# Substitutions in a minibinder against a fungal peptidylprolyl isomerase

The target is a peptidylprolyl isomerase from Agaricomycetes incertae sedis.

Target sequence: MGVTIESLANGDGKTFPRKGDTVTIHYVGTLLDGKKFDSSRDRNDPFKTVIGVGKVIKGWDEGVPQLSLGQKAILTATPDYAYGSRGFPPVIPPNSTLKFEVELLKIE

Starting binder sequence: EEEEQREFLEQMKELLEDLDTDDERAYRQYMSLMMRQPGSVREYFEEHEEEYEKLVRALKRVQRRRRRR

The two are predicted to dock like this:
């Protein structure tokens, strides 16, 4: 699987994002060695996006719909579900597996 | 599609202007473009090597500053 999910805190277990929904997410993104590359929490600025439609990496498009409202989880995305063999230097090295600690704050 | 290309170039211009004046904002703008339009970002910097080198220096400066916390 290109993305795996480790739950850290339960959501409501009932409300899941559907394709085309707008989700609001706090996230901390790290490389496998633990180096943080981005954090919405550090900015106090949750990220909004339309889910399931290719506006974010595939690891989010497939992983986030599996979370219920309020859930915290670690998504681990393989390179092909993230930024691939090219990465995005200097921030994301080539062939990077990425971890995202996400909290699903809102579904609209 | 032509509107998306125009918006991308405007956002890129803002990013490049911020590299010297507000590198924390430039980092966030880069992450935003990278998340939404990765192909366009790659194409742009393949053709603008001097700007890419400037970007890399700025982003590494931000990364070093954040590690000290």
């Amino acid at each position: 699987m290109g993305v795996t999910i480790e739950s850290l805190a339960n959501g409501d277990g009932k409300t899941f994002p559907r394709k085309g929904d707008t989700v609001t997410i706090h996230y901390v993104g790290t490389l496998l060695d633990g180096k943080k590359f981005d954090s919405s929490r550090d900015r106090n600025d949750p990220f909004k996006t339309v889910i399931g439609v290719g506006k974010v990496i595939k690891g989010w498009d497939e992983g986030v719909p599996q979370l219920s409202l309020g859930q915290k989880a670690i998504l681990t995305a393989t390179p092909d579900y993230a930024y691939g063999s090219r990465g995005f230097p200097p921030v994301i090295p080539p062939n990077s597996t990425l971890k995202f600690e996400v909290e699903l704050l809102k579904i609209e | 599609e032509e509107e998306e290309q125009r918006e991308f170039l405007e956002q890129m211009k803002e990013l490049l202007e911020d590299l010297d004046t507000d590198d924390e904002r430039a980092y966030r703008q880069y992450m935003s473009l990278m998340m939404r339009q990765p192909g366009s970002v790659r194409e742009y910097f393949e053709e603008h090597e001097e700007e890419y080198e400037k970007l890399v220096r700025a982003l590494k400066r931000v990364q070093r500053r954040r590690r000290r916390r």

All structures here are computed, and every verdict on binding comes from prediction rather than measurement.

## M35A and P38V

Binder M35, in helix 2, rests on target F47, and P38, in helix 3, on target F88. What happens with alanine and valine in their places?

Prediction: The modelled interaction gets much weaker, and the starting design remains the parent sequence. No reliable binding arrangement emerges. Lost methionine packing or altered backbone geometry without proline could be responsible.

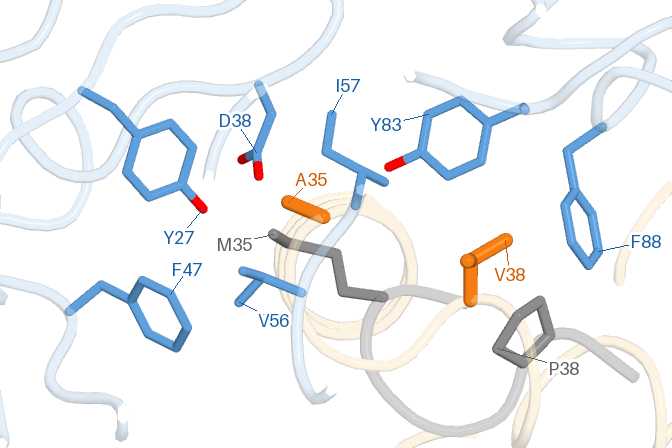
M35A and P38V near target F47, V56 and F88, with old side chains gray, new ones orange and target residues blue. Each close-up shows one of several predicted models, with close polar atoms joined by dashes; a bond that most other predictions lack is treated as absent in the text.

## M34I

In helix 2, binder M34 contacts target Y83, F88 and I92. How does isoleucine compare?

Prediction: This substitution is computed to be favorable and is carried forward. I34 gives up I92, keeps both aromatic neighbors and hydrogen-bonds through its backbone to Y83. The shorter, stiffer side chain may let the helix sit closer.

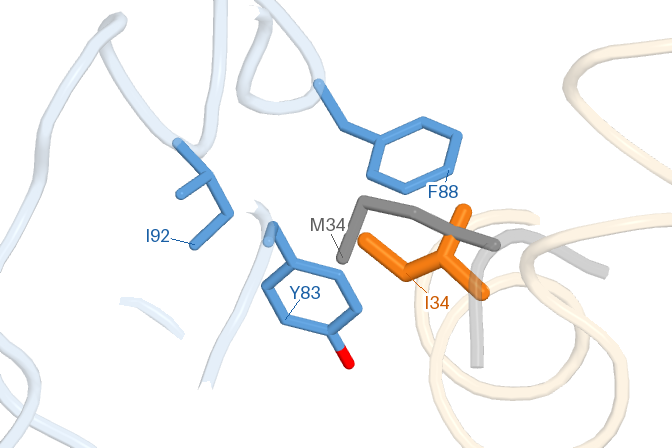
M34I with target Y83, F88 and I92.

## Y27W and Q63E

Binder Y27 (helix 2) hydrogen-bonds to the target's F37 backbone and touches V91, while Q63 (helix 4) bonds to the target's P90 backbone. What do tryptophan and glutamate change?

Prediction: The pair is predicted to be neutral, so the parent sequence stays. W27 preserves tyrosine's contacts, probably because it also donates a hydrogen bond. E63 cannot donate one and only grazes target K35 and P90.

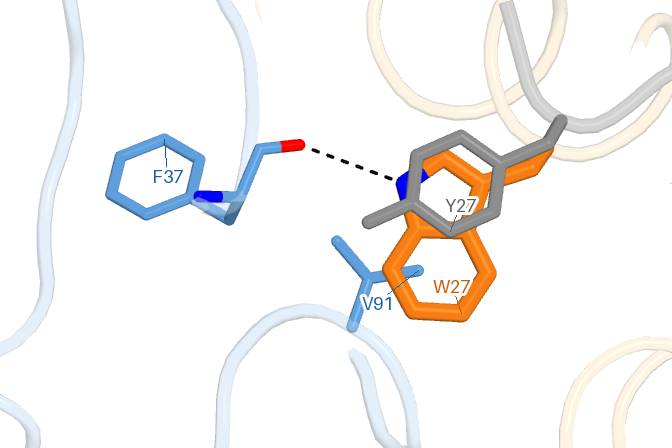
Y27W with target F37 and V91.

## R28L and R42Y

Binder R28 lies against target R43. Binder R42, in helix 3, bonds to the target's Y83 and G87 backbones and leans on F88 and the like-charged R86. Does replacing both arginines matter?

Prediction: The modelled interaction hardly changes, and neither substitution is kept. L28 still meets R43, and Y42 retains the packing and the G87 bond. Reduced repulsion may offset the lost Y83 bond.

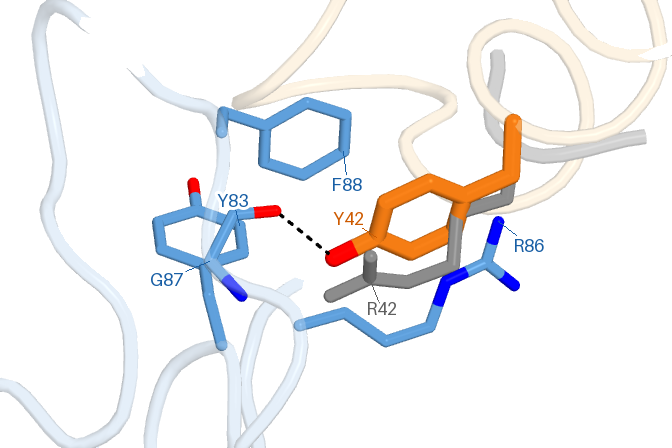
R42Y with target Y83, R86, G87 and F88.

## Y27R and R36H

Binder Y27 engages target F37 and V91, while R36, also in helix 2, touches target F47 and bonds to the K48 backbone. How do arginine and histidine fare?

Prediction: The mutant is a better predicted binder and becomes the parent sequence. R27 preserves tyrosine's contacts, and H36 keeps only F47. Binder Y30 gains hydrogen bonds to the target's F88 and P89 backbones, which may explain the improvement, though neither substitution can be credited alone.

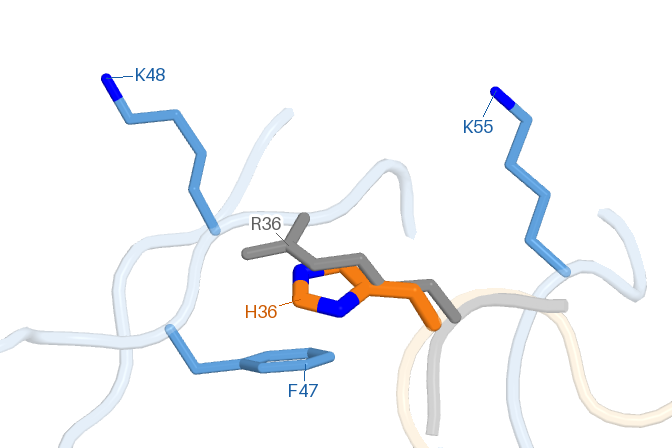
R36H with target F47, K48 and K55.

## F8V

Binder F8, in helix 1, has no lasting contact with the target. What follows from shrinking it to valine?

Prediction: F8V is predicted to weaken binding and is dropped. V8 also stays clear of the target, but contacts rearrange elsewhere, and binder R27 loses its bond to target F37. The ring may support the binder's own fold.

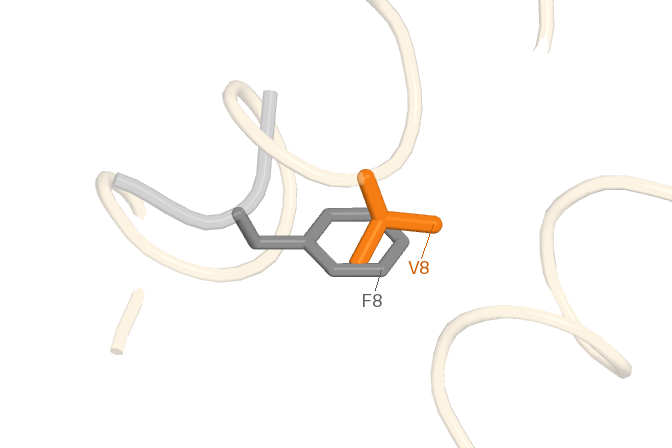
F8V, with no target residue close enough to draw.

## R27M and Q63A

Binder R27 bonds to the target's F37 backbone and touches V91, while Q63 rests on target P90. What about methionine and alanine?

Prediction: This is a much poorer predicted binder, and the parent sequence stands. A63 lets go of the target. M27 keeps V91 but cannot donate the bond that tyrosine, tryptophan and arginine each make. Either loss could contribute.

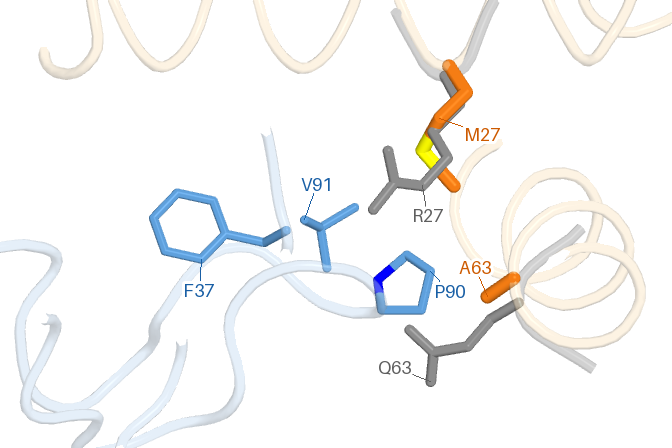
R27M and Q63A with target F37, P90 and V91.

## R42A and R67A

Binder R42 bonds to the target's Y83 and G87 backbones near R86, and R67, in helix 4, sits near target K35. Both face positive charges, so what do alanines do?

Prediction: The pair is computed to be unfavorable and is discarded. A67 makes no steady contact, and A42 still touches R86 and F88 but forms neither hydrogen bond. Those bonds may outweigh the repulsion removed.

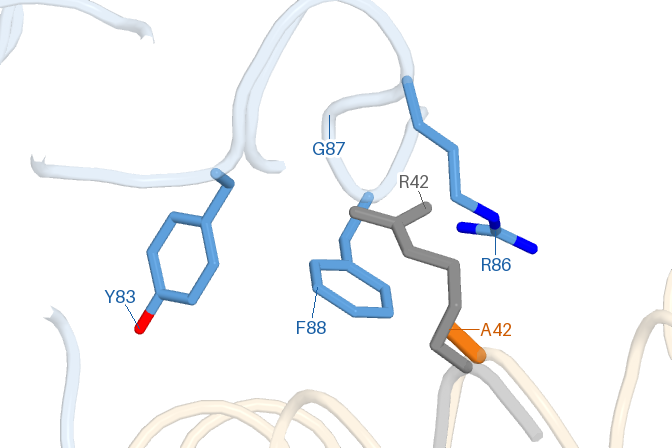
R42A with target Y83, R86, G87 and F88.

## R42A and E50D

Here the replacement of binder R42, with its backbone bonds to the target, accompanies a substitution at E50, a helix 4 residue without steady target contact. What results?

Prediction: The modelled interaction gets weaker, leaving the parent sequence in place. D50 stays out of contact, while A42 loses the bonds to target Y83 and G87, making it the likelier cause.

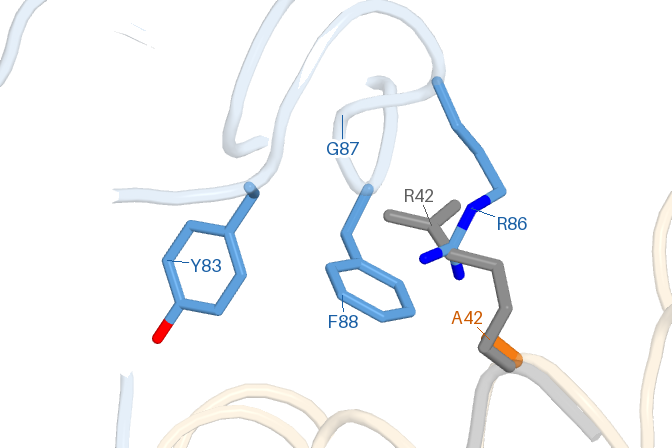
R42A beside target Y83, R86, G87 and F88.

## E4D and M31V

Binder E4, in helix 1, just brushes target K55, and M31, in helix 2, covers target F37, D38 and V91. What comes of shortening both?

Prediction: The pair is predicted to be beneficial, and both substitutions are kept. D4 forms a salt bridge with K55, while V31 retains D38 and V91. The charge pairing plausibly helps, although its effect is not isolated.

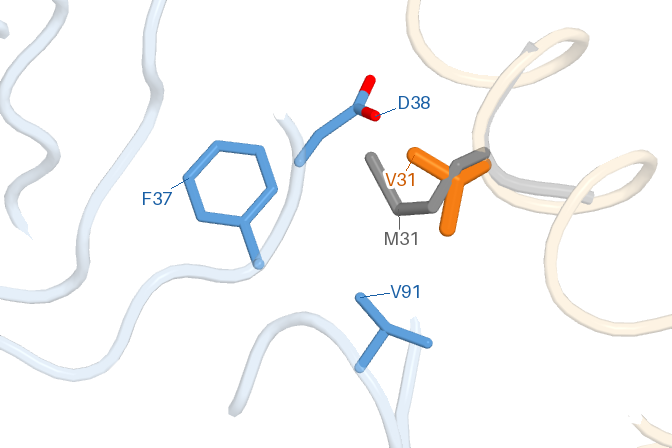
M31V with target F37, D38 and V91.

## M35V and R42E

Binder M35 now nestles among the target's aromatic Y27, F47, W60 and F100, and R42 bonds to the backbone around target R86. How do valine and a reversed charge do?

Prediction: The mutant is computed to be strongly unfavorable and is set aside. The binder shifts, V35 loses F47 and F100, and E42 scarcely meets the R86 loop. Valine probably lacks the reach, and glutamate cannot replace arginine as a donor.

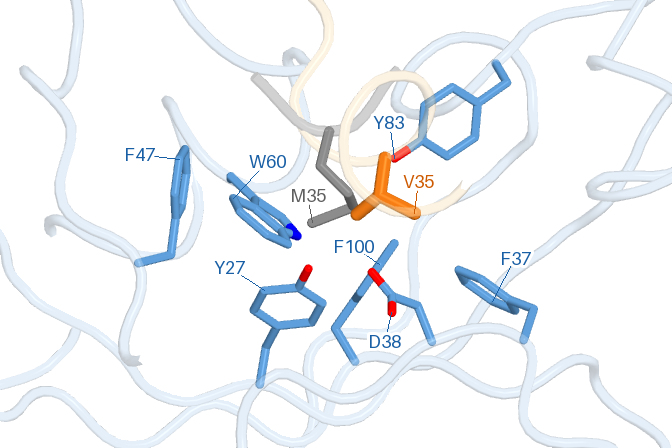
M35V with target Y27, F47, W60 and F100.

## Q37A and Q63E

Binder Q37, in a loop, grazes target K55, and Q63 lies on target P90. What do alanine and glutamate bring to this parent sequence?

Prediction: The modelled interaction gets stronger, and both substitutions carry forward. A37 remains marginal, while E63 forms a salt bridge with target K35 and touches P90 and V91. That bridge is absent when Q63E accompanies Y27W, so any benefit seems to depend on the surrounding sequence.

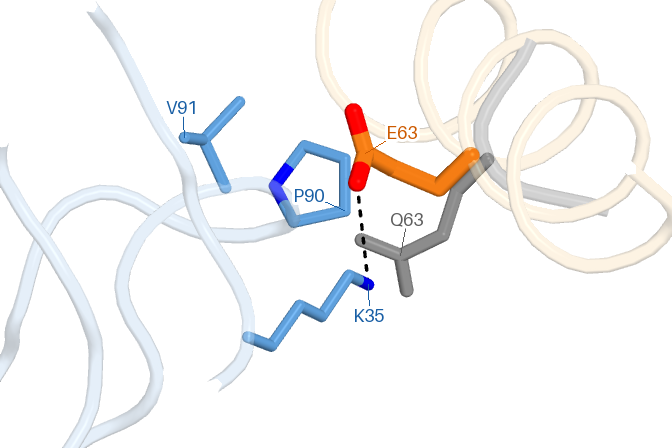
Q63E with target K35, P90 and V91.

## T21V and V41L

Binder T21, in helix 1, has no steady target contact, and V41, in helix 3, touches target F88. What is the effect of valine and leucine?

Prediction: The mutant is a poorer predicted binder and is not kept. The binder repositions, with V21 on target P90, L41 off F88 and binder R42 no longer bonded to target Y83. The new hydrophobic contact may favor a less suitable placement.

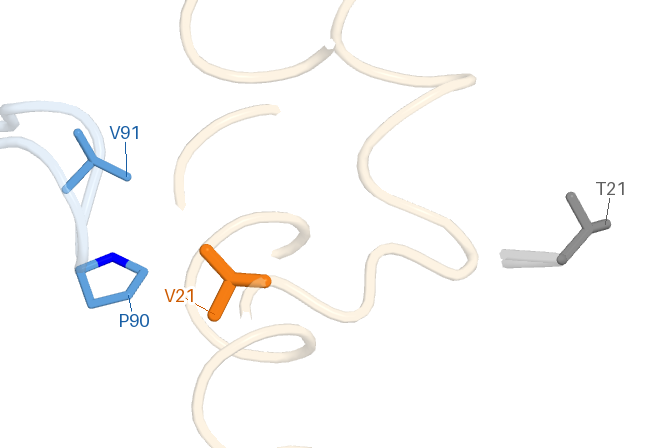
T21V with target P90 and V91, the old binder overlaid on the new pose.

## D18L and R42A

Binder D18, in helix 1, makes no lasting target contact, whereas R42 grips the target's Y83–F88 loop. How does this combination perform?

Prediction: It is predicted to be severely deleterious and is discarded. Neither new residue holds the target, and binder R27 loses its bond to target F37. Losing arginine probably matters, though D18L may add to the damage.

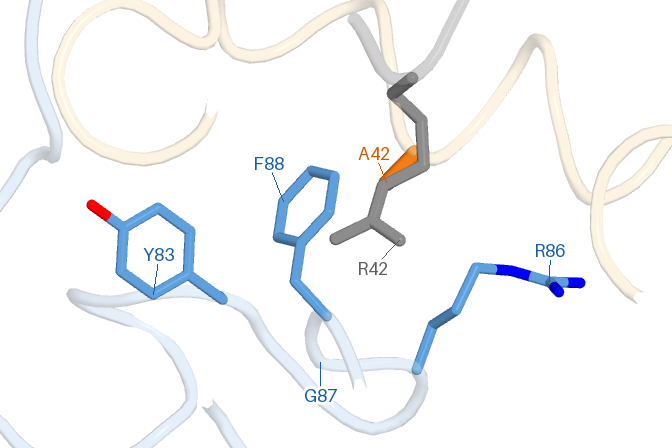
R42A near target Y83, R86, G87 and F88.

## V41L

Binder V41 sits against target F88. What does leucine do on its own?

Prediction: V41L is predicted to be neutral, so valine stays. L41 keeps the F88 contact, and binder F45 joins it. This suggests that the earlier paired setback involves T21V, alone or in combination.

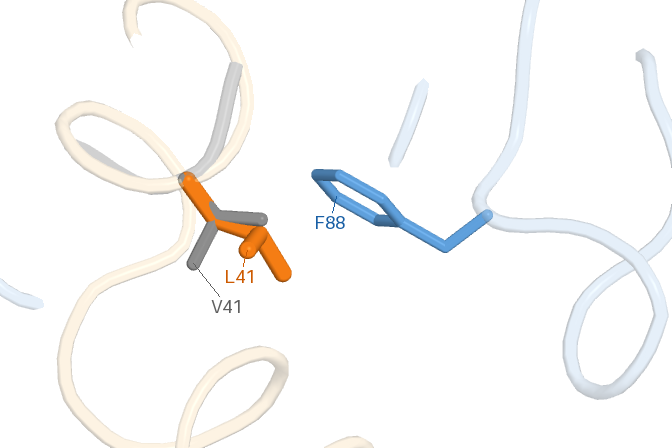
V41L with target F88.

## R42A and E46D

In helix 3, binder R42 bonds to the target's Y83 and G87 backbones, and E46 forms a salt bridge with target R86. What if both are shortened?

Prediction: The pair is predicted to weaken binding greatly and is dropped. D46 keeps the bridge, but A42 loses contact, and binder P38 leaves target V56 and Y83. The bridge apparently cannot compensate.

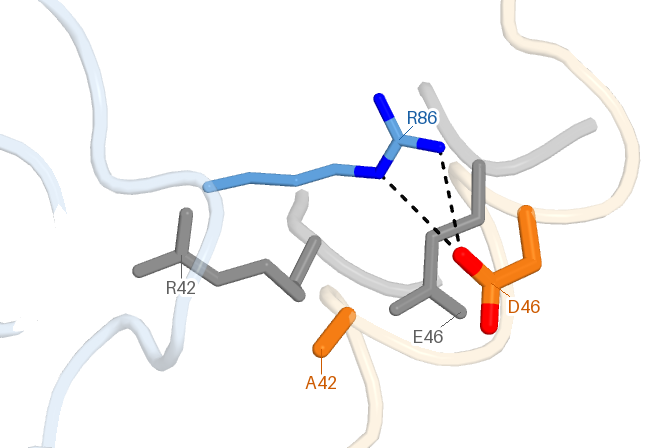
R42A and E46D with target R86, the old binder overlaid on the new pose.

## V41L and E51D

Binder V41 contacts target F88, while E51, in helix 4, has no steady target partner. What do these conservative substitutions yield?

Prediction: The modelled interaction is about the same, and the parent sequence is retained. L41 stays on F88 and D51 remains out of contact, consistent with tolerance at both positions.

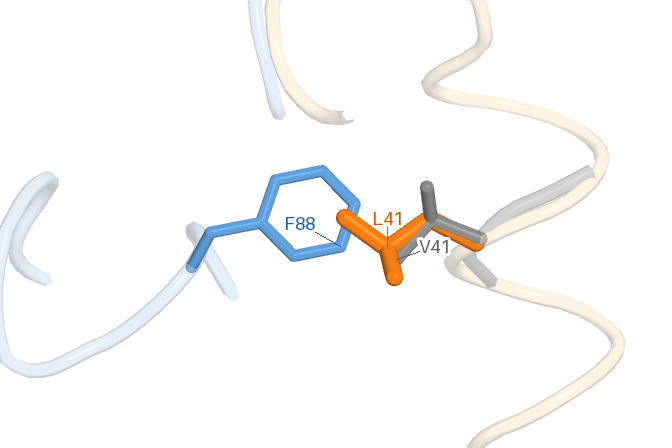
V41L beside target F88.

## P38L and E63V

Binder P38 fits against target V56 and Y83, and E63 pairs with target K35 beside P90 and V91. What happens with leucine and valine?

Prediction: The mutant is a far poorer predicted binder and is discarded. The model finds no dependable placement. Replacing proline may disturb helix 3, and valine cannot form the salt bridge, but the effects cannot be separated.

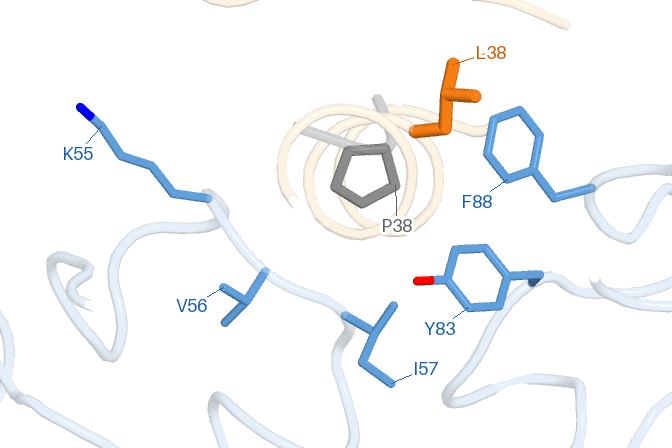
P38L with target K55, V56, I57, Y83 and F88.

## What the target favors

The best design carries E4D, Y27R, M31V, M34I, R36H, Q37A and Q63E. It is a far better predicted binder than the start, with a confidently modelled interface.

Final binder sequence: EEEDQREFLEQMKELLEDLDTDDERARRQYVSLIMHAPGSVREYFEEHEEEYEKLVRALKRVERRRRRR

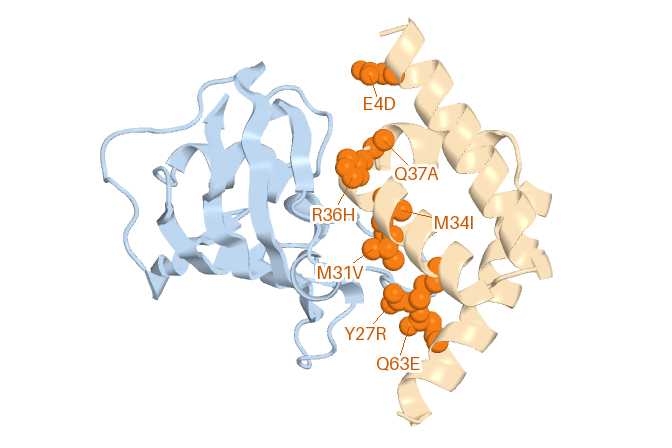
The final complex, target pale blue and binder pale orange, with substituted side chains as orange spheres.

The predictions favor a hydrophobic center: binder M35 reaching among target Y27, F47, W60 and F100, I34 against Y83 and F88, and P38 against V56 and Y83. Valine suffices at binder position 31, and valine or leucine at 41.

Around this center, they favor hydrogen-bond donors facing the target's backbone: binder R27 toward F37, Y30 toward F88 and P89, and R42 toward Y83 and G87. Acidic binder residues at 4, 46 and 63 complement target K55, R86 and K35.

The predictions argue against shrinking binder F8, even though it lies outside the interface. They also caution against shortening M35, replacing P38 or removing the donor at 27 or 42, although that evidence comes from paired substitutions.